# Designing a minibinder for the strand edge of a DUF6275 protein

An exposed β-strand edge poses a two-part chemical problem. Its backbone amides and carbonyls need hydrogen-bond partners in the proper register, while the side chains on either face need neighbors of suitable size, polarity and charge. Our target, a DUF6275 family protein from Veillonella caviae, presents such an edge, with aromatic, aliphatic and charged groups side by side. All structures and binding outcomes here are computed, not measured.

Target sequence: MTNQAGLIAQVESIAKNVYISELGYAVTDVTPDNLYLVWFSKTLQNWKALVSGKNVGEYLEITHNGDKGETYIDVYLKRMNVVIKDGEDYASLEG

Starting binder, 85 residues: SLSEEERREIRRRLERLIRRLRREVAALKRVSPDGDVELKIRNTKGHLNLAVFYDGKDDEETRRILQRIEDLLEEIGRLMIELNQ

Modelled complex:
């Protein structure tokens, strides 16, 4: 268990890099005050984490497979309430 | 946006799920008495954080409990994200 803090720091670093490099957020949107670790779970050589933030529209599920030495990032849109009125079609929703 | 009643219902569900999580962690400790099992629950900057750590035997019994723990964490996480939006 001596590397628990190191793993959580790695999770935070991965999350920041994904938000900035893949999702286009500014560094100021992904500060420690704006991002938070929702949960973390480590089982043997494997770990998983859920990260969210108050200034981002996505949450991240980060999975590490210790047997393969691989890390996967799933990007999810936060829940939204979409209303489609009678007489509208999907083209108007797209833009 | 969530009404205050909807927020209260989500908080009640979270409390039930966290109680179930504690029970599953306790079960994991019982079936893996020589293993390292930790559940950390923190409220940091107004956000609830959960951490589960397990380093012990890897057999069918522990895997079943660990799967239930993962399922609980997933549901808890979705509710926490919904509540904090």
């Amino acid at each position: 268990m001596t590397n628990q803090a190191g793993l959580i720091a790695q999770v935070e670093s991965i999350a920041k890099n994904v938000y900035i490099s893949e999702l286009g957020y500014a560094v100021t949107d992904v500060t420690p005050d704006n991002l938070y670790l929702v949960w973390f779970s480590k089982t043997l050589q494997n770990w998983k984490a859920l990260v969210s933030g108050k200034n981002v529209g996505e949450y991240l599920e980060i999975t590490h497979n210790g047997d393969k030495g691989e890390t996967y990032i799933d990007v999810y849109l936060k829940r939204m309430n979409v209303v489609i009125k009678d007489g509208e079609d999907y083209a108007s929703l797209e833009g | 946006s969530l009404s205050e009643e909807e927020r209260r219902e989500i908080r009640r569900r979270l409390e039930r799920l966290i109680r179930r999580l504690r029970r599953e962690v306790a079960a994991l400790k019982r079936v893996s008495p020589d293993g390292d099992v930790e559940l950390k629950i923190r409220n940091t900057k107004g956000h609830l954080n959960l951490a589960v750590f397990y380093d012990g035997k890897d057999d069918e019994e522990t895997r079943r409990i660990l799967q239930r723990i993962e399922d609980l964490l997933e549901e808890i996480g979705r509710l926490m994200i919904e509540l904090n939006q």

The binder's second strand runs along the edge, where its L50, V52 and Y54 form backbone hydrogen bonds with target V38, F40, K42 and L44. Its second helix covers one face, including target W39, T43 and K48.

Each mutant is compared with the parent, meaning the best design so far, and its substitutions are carried forward only if it improves on that parent. Residues belong to the binder unless labeled as the target's.

## E74M and I81V

The E74M/I81V mutant has lower predicted affinity than the parent. Both positions lie in the second helix. M74 still rests on target W39 and removes a like-charge approach to target E61, but gives up the salt bridge to target K48. The shorter V81 keeps target K78 while losing target L50 and Y59. Either loss could outweigh a new contact between V52 and target S41.

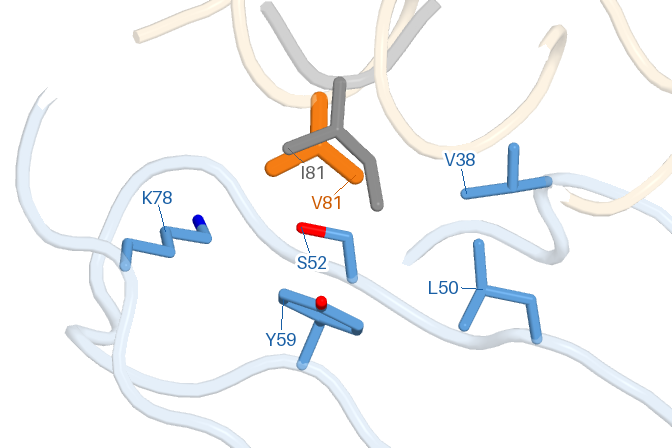
I81V, with the old side chain in gray, the new one in orange, and target V38, L50, S52, Y59 and K78 in blue. Here and below, any dashes link polar atoms that lie close in one sampled model; the discussion ignores those that don't recur across predictions.

## Y54F and D58Q

In this model, Y54F with D58Q appears to leave the binder much worse at binding. In the parent, Y54 pairs with the target strand and lies against target T43, while loop residue D58 contacts target L44. The mutant, short of a hydroxyl and a negative charge, cannot be placed reliably on the target, and we cannot separate the two effects.

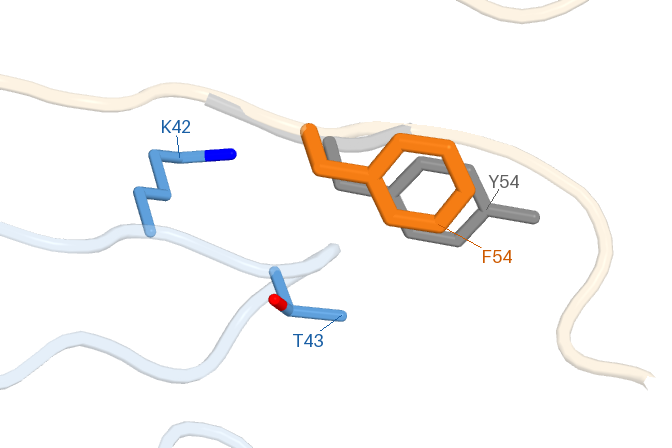
Y54F beside target K42 and T43.

## K40G

The predicted verdict on K40G is neutral. The first-strand lysine hydrogen-bonds to target Q4, whereas glycine makes no lasting contact. That bond seems dispensable, perhaps because water serves both partners about as well.

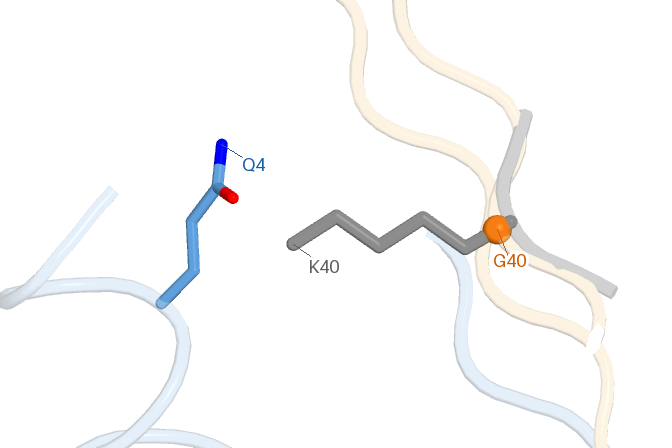
K40G and target Q4.

## G56T and R78Y

The expected effect of G56T with R78Y is much weaker binding. Loop residue G56 only grazes target L44, and helix residue R78 only grazes target Y59, yet the mutant has no dependable binding geometry. Such light contacts do not explain the result. Glycine may allow a loop conformation that β-branched threonine resists, though neither substitution is tested alone.

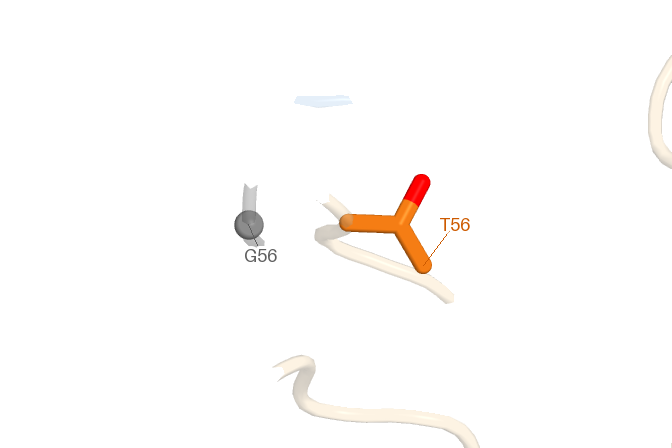
G56T, with no target residue near enough to draw.

## K45A, L66A, G77K and M80F

For binding, K45A, L66A, G77K and M80F together are predicted to be highly detrimental. In the parent, loop residue K45 forms a salt bridge with target D33, while helix residues L66 and M80 meet target T43 and V38, respectively. G77 sits just within reach of target V38, W39 and L50. No credible complex emerges for the mutant. Forcing a lysine against that nonpolar patch is one plausible cause among several.

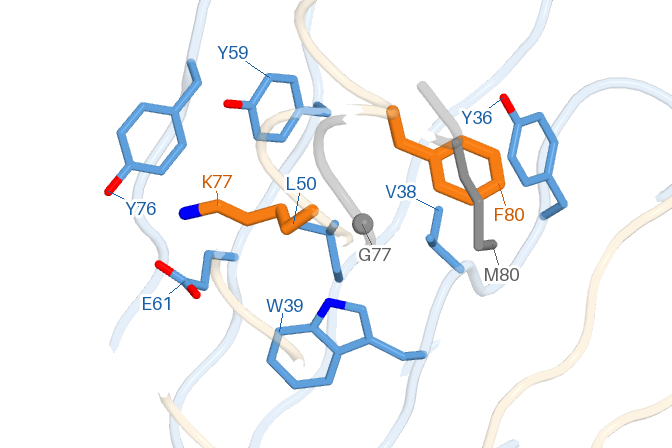
G77K and M80F, overlaid on the parent's pose, near target V38, W39, L50 and Y59.

## N49L, D55A, E70D and L73F

The binder with N49L, D55A, E70D and L73F is predicted to fall far short of the parent. Strand residues N49 and D55 make only marginal contacts. In the helix, however, E70 pairs with target K48, and L73 both lies against target W39 and hydrogen-bonds to it through the backbone. A shorter acid or a bulkier ring could upset this arrangement, but the mutant's placement is too uncertain to tell.

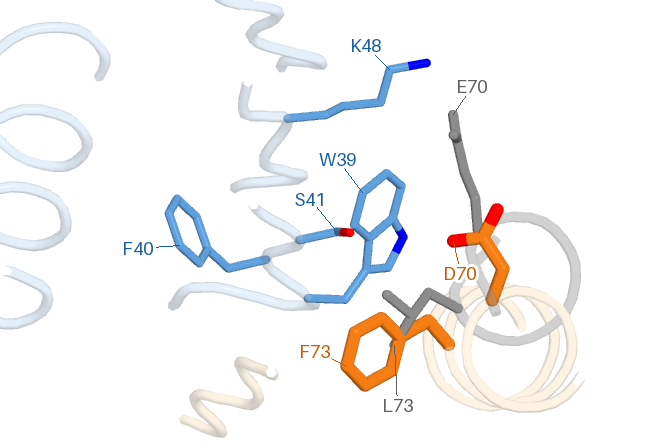
L73F and E70D with target W39, F40, S41 and K48.

## L66N

The L66N mutant has higher predicted affinity than the parent. Both side chains reach from the second helix to target T43, and the only contact that changes is the loss of I81 against target K78, so contacts do not explain the gain. A small amide may be a better neighbor than leucine for a polar threonine. This mutant becomes the parent.

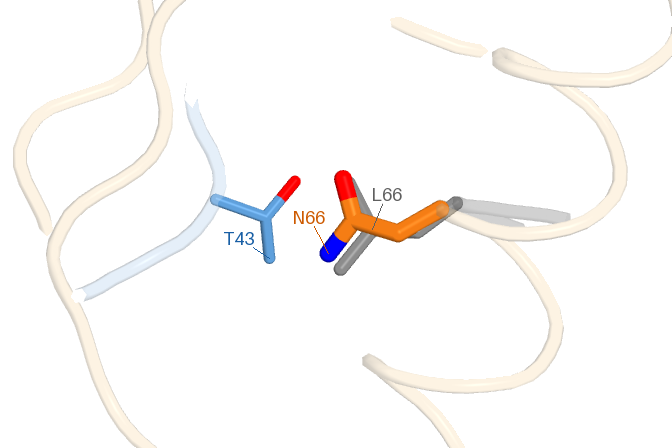
L66N next to target T43.

## Y54L

Y54L appears, in this model, to make a far poorer binder. Tyrosine supplies backbone bonds to target K42 and L44 and packing against target T43, whereas the leucine mutant finds no well-defined position. Because leucine has the same backbone groups, we infer that the tyrosine side chain supports this end of the pairing. The earlier Y54F mutant hints that a ring alone may be insufficient, although D58Q clouds that comparison.

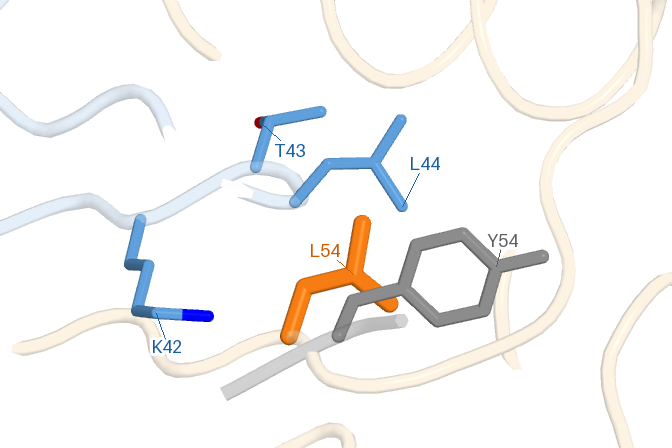
Y54L alongside target K42, T43 and L44.

## Q85D

For Q85D, the computed verdict is neutral. The terminal glutamine rests against target K78. Aspartate keeps that contact, adds a salt bridge to the same lysine, and hydrogen-bonds to target Y36 and S52. The cost of dehydrating a carboxylate and ordering a chain end may cancel these additions, and the parent keeps Q85.

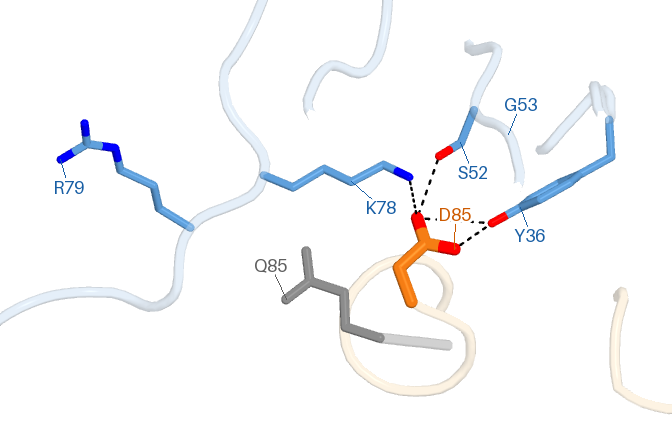
Q85D among target Y36, S52, K78 and R79.

## H47V, N49Y, V52Y and I81F

Binding is expected to become much weaker with H47V, N49Y, V52Y and I81F. On the strand, V47 retains target Y36, Y49 settles against target L37, and Y52 preserves the backbone pairing. In the helix, F81 adds target S52 to its contact with target Y59. However, L73 loses its packing against target W39. The added rings may nudge the helix out of place, though no single one can be blamed.

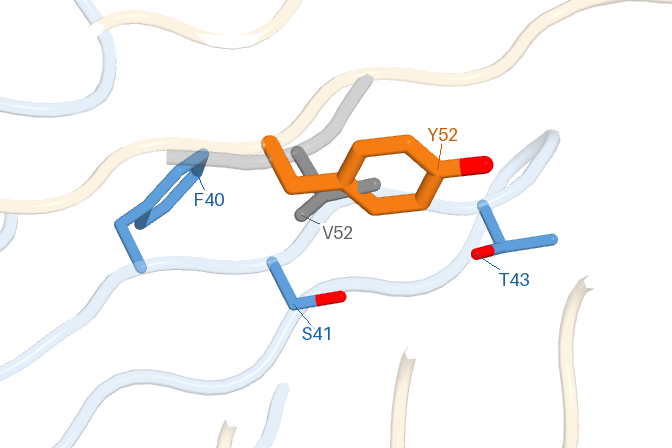
V52Y with target F40, S41 and T43.

## E38S and E74Y

For target binding, E38S with E74Y is predicted to be neutral. Serine loses the first strand's hydrogen bond from position 38 to target Q4. Y74 stays on target W39 and hydrogen-bonds to target K48 and E61, replacing both an attraction and a repulsion between charges. The substitutions may each matter little, or they may offset one another.

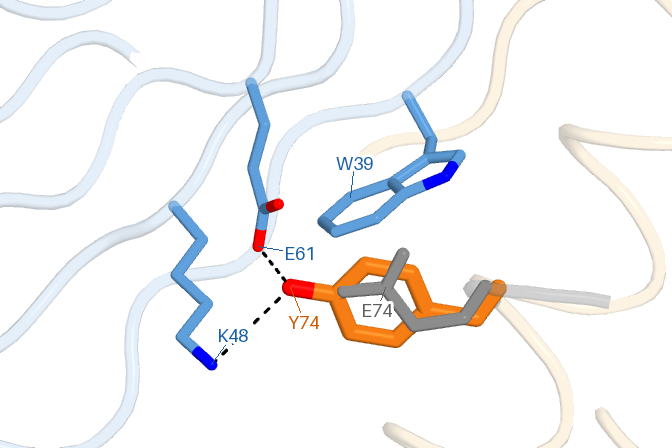
E74Y with target W39, K48 and E61.

## L73R and E82D

The binder with L73R and E82D underperforms the parent by a wide predicted margin. Both helix positions gain salt bridges, R73 to target E61 and D82 to target R79. But R73 also approaches the positive target K48 and loses the backbone hydrogen bond to target W39, while E74 loses target W39 and K48. The new ion pairs, and some new packing nearby, apparently fail to repay this rearrangement.

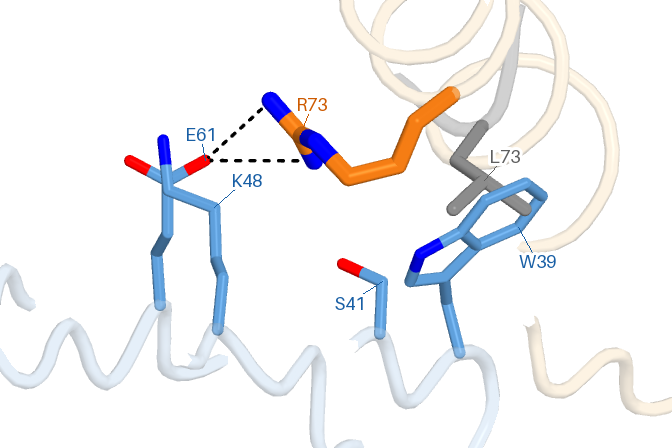
L73R amid target W39, S41, K48 and E61.

## L50I and A51L

Predicted affinity is higher for the L50I/A51L mutant than for the parent. I50 maintains the backbone bonds to target V38 and F40. Where A51 only brushes target F40, L51 also reaches lightly toward target I8 and L37, and V52 gains contact with target S41. Isoleucine's preference for strands and leucine's longer nonpolar reach could both contribute. Both join L66N in the parent.

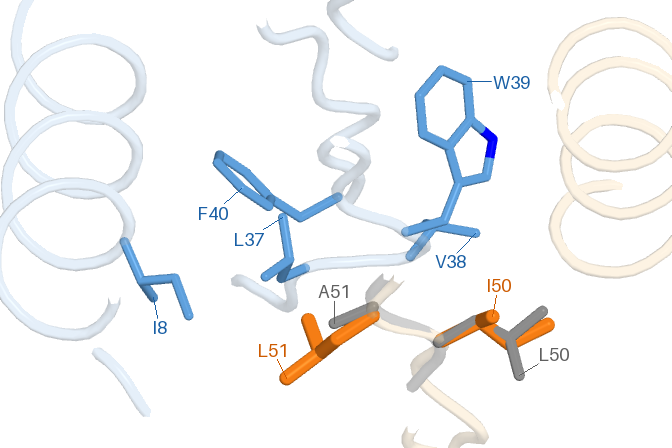
L50I and A51L facing target I8, L37, V38, W39 and F40.

## L48K, F53S, L73R and E74Q

In this model, L48K, F53S, L73R and E74Q leave the binder worse at binding. Strand position 48 remains peripheral, but S53 gives up the phenyl ring's packing against target Q4 and F40. R73 again pairs with target E61, approaches target K48 and loses the backbone bond to target W39, while Q74 makes no persistent contact. Changes on either the strand or the helix could account for the decline.

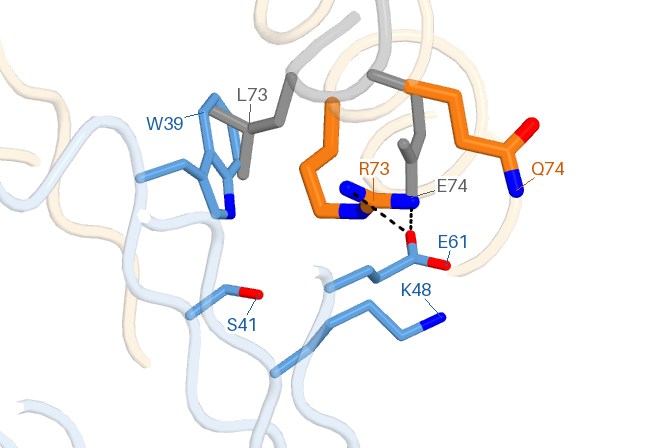
L73R and E74Q near target W39, S41, K48 and E61.

## K45M and E74M

The predicted verdict on K45M with E74M is neutral. M45 surrenders a salt bridge to target D33 and a hydrogen bond to the backbone of target P32. M74 loses the bridge to target K48 but lies against target W39 and E61 without charge repulsion, and I81 gains target V38. Packing may compensate for the lost ion pairs. This also casts suspicion on I81V in the earlier E74M mutant, although the parents differ.

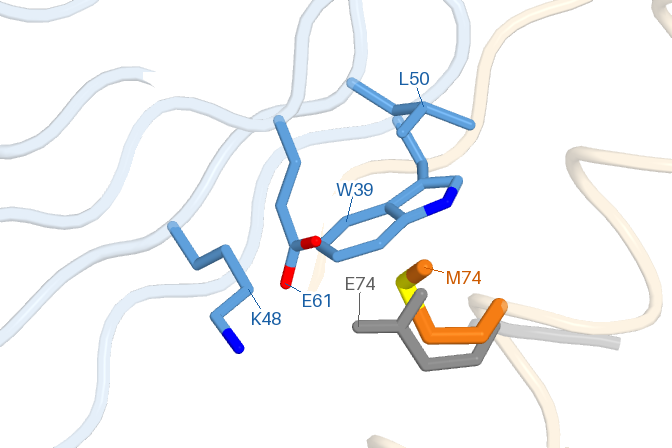
E74M with target W39, K48, L50 and E61.

## N43K and K45R

With N43K and K45R, binding is expected to be neither stronger nor weaker. Position 43, on the first strand, has no stable target contact before or after. R45 keeps the salt bridge to target D33 but drops the hydrogen bond to target P32, which suggests that this bond contributes little.

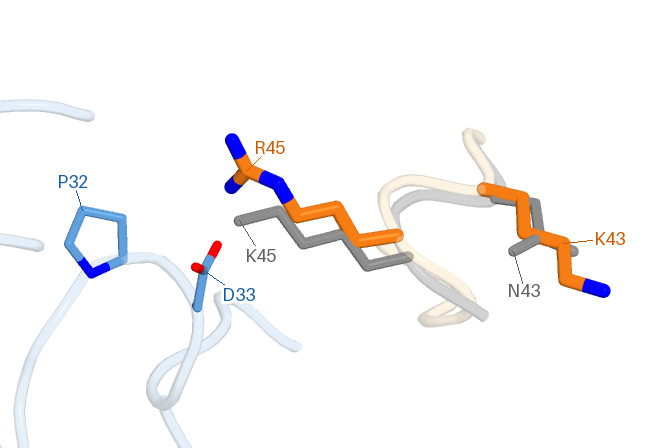
K45R and N43K with target P32 and D33.

## E6Q, N49V, V52Q and R78I

For binding, E6Q, N49V, V52Q and R78I together are predicted to be beneficial. V49 turns a glancing contact with target L37 into real packing, and Q52 keeps its backbone bonds while adding a hydrogen bond to target S41. I78 lightly meets target L50 and Y59, I81 gains target V38, and position 6 in the first helix loses a faint contact with target N81. Better-matched polarity along the strand is a reasonable explanation, but no substitution is isolated. All are carried forward.

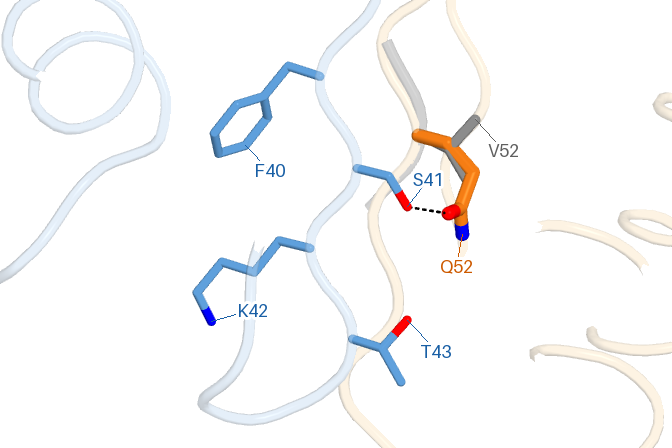
V52Q beside target F40, S41, K42 and T43.

## The final design

The best design carries E6Q, N49V, L50I, A51L, V52Q, L66N and R78I. It is predicted to bind far better than the starting design, and its interface is modelled with confidence.

Final sequence: SLSEEQRREIRRRLERLIRRLRREVAALKRVSPDGDVELKIRNTKGHLVILQFYDGKDDEETRRINQRIEDLLEEIGILMIELNQ

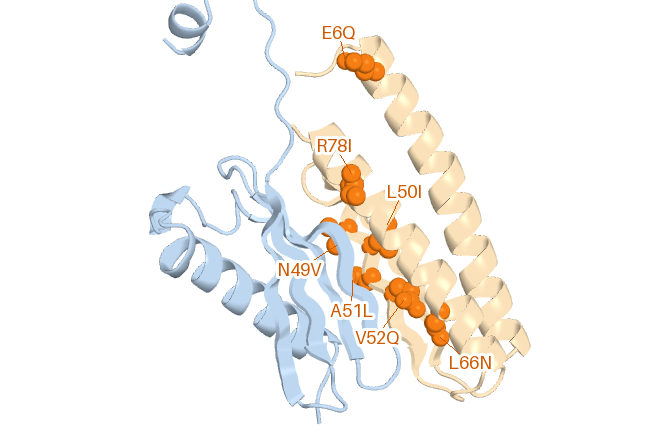
The final complex, with the target in pale blue, the binder in pale orange and side chains that differ from the start as orange spheres.

## What this target wants from a binder

The predictions favor a strand whose positions 50, 52 and 54 pair with the target backbone from V38 to L44. The preferred combination has nonpolar side chains at 49 to 51, with V49 on target L37 and L51 on target I8, and a hydrogen-bonding glutamine at 52 facing target S41. It retains phenylalanine at 53 and tyrosine at 54.

On the helix, they favor asparagine at 66 beside target T43, glutamate at 70 for target K48, leucine at 73 on target W39, and methionine at 80 and isoleucine at 81 over the patch around target V38. Positions 38, 40, 43, 45, 74 and 85 appear more tolerant, and extra polar contacts there need not improve predicted binding.

The clearest substitution to avoid is Y54L. With less certainty, because they come in combination, the predictions also disfavor arginine at 73, smaller side chains at 53 or 81, replacing the glycines at 56 and 77, and crowding several new aromatic rings into the interface.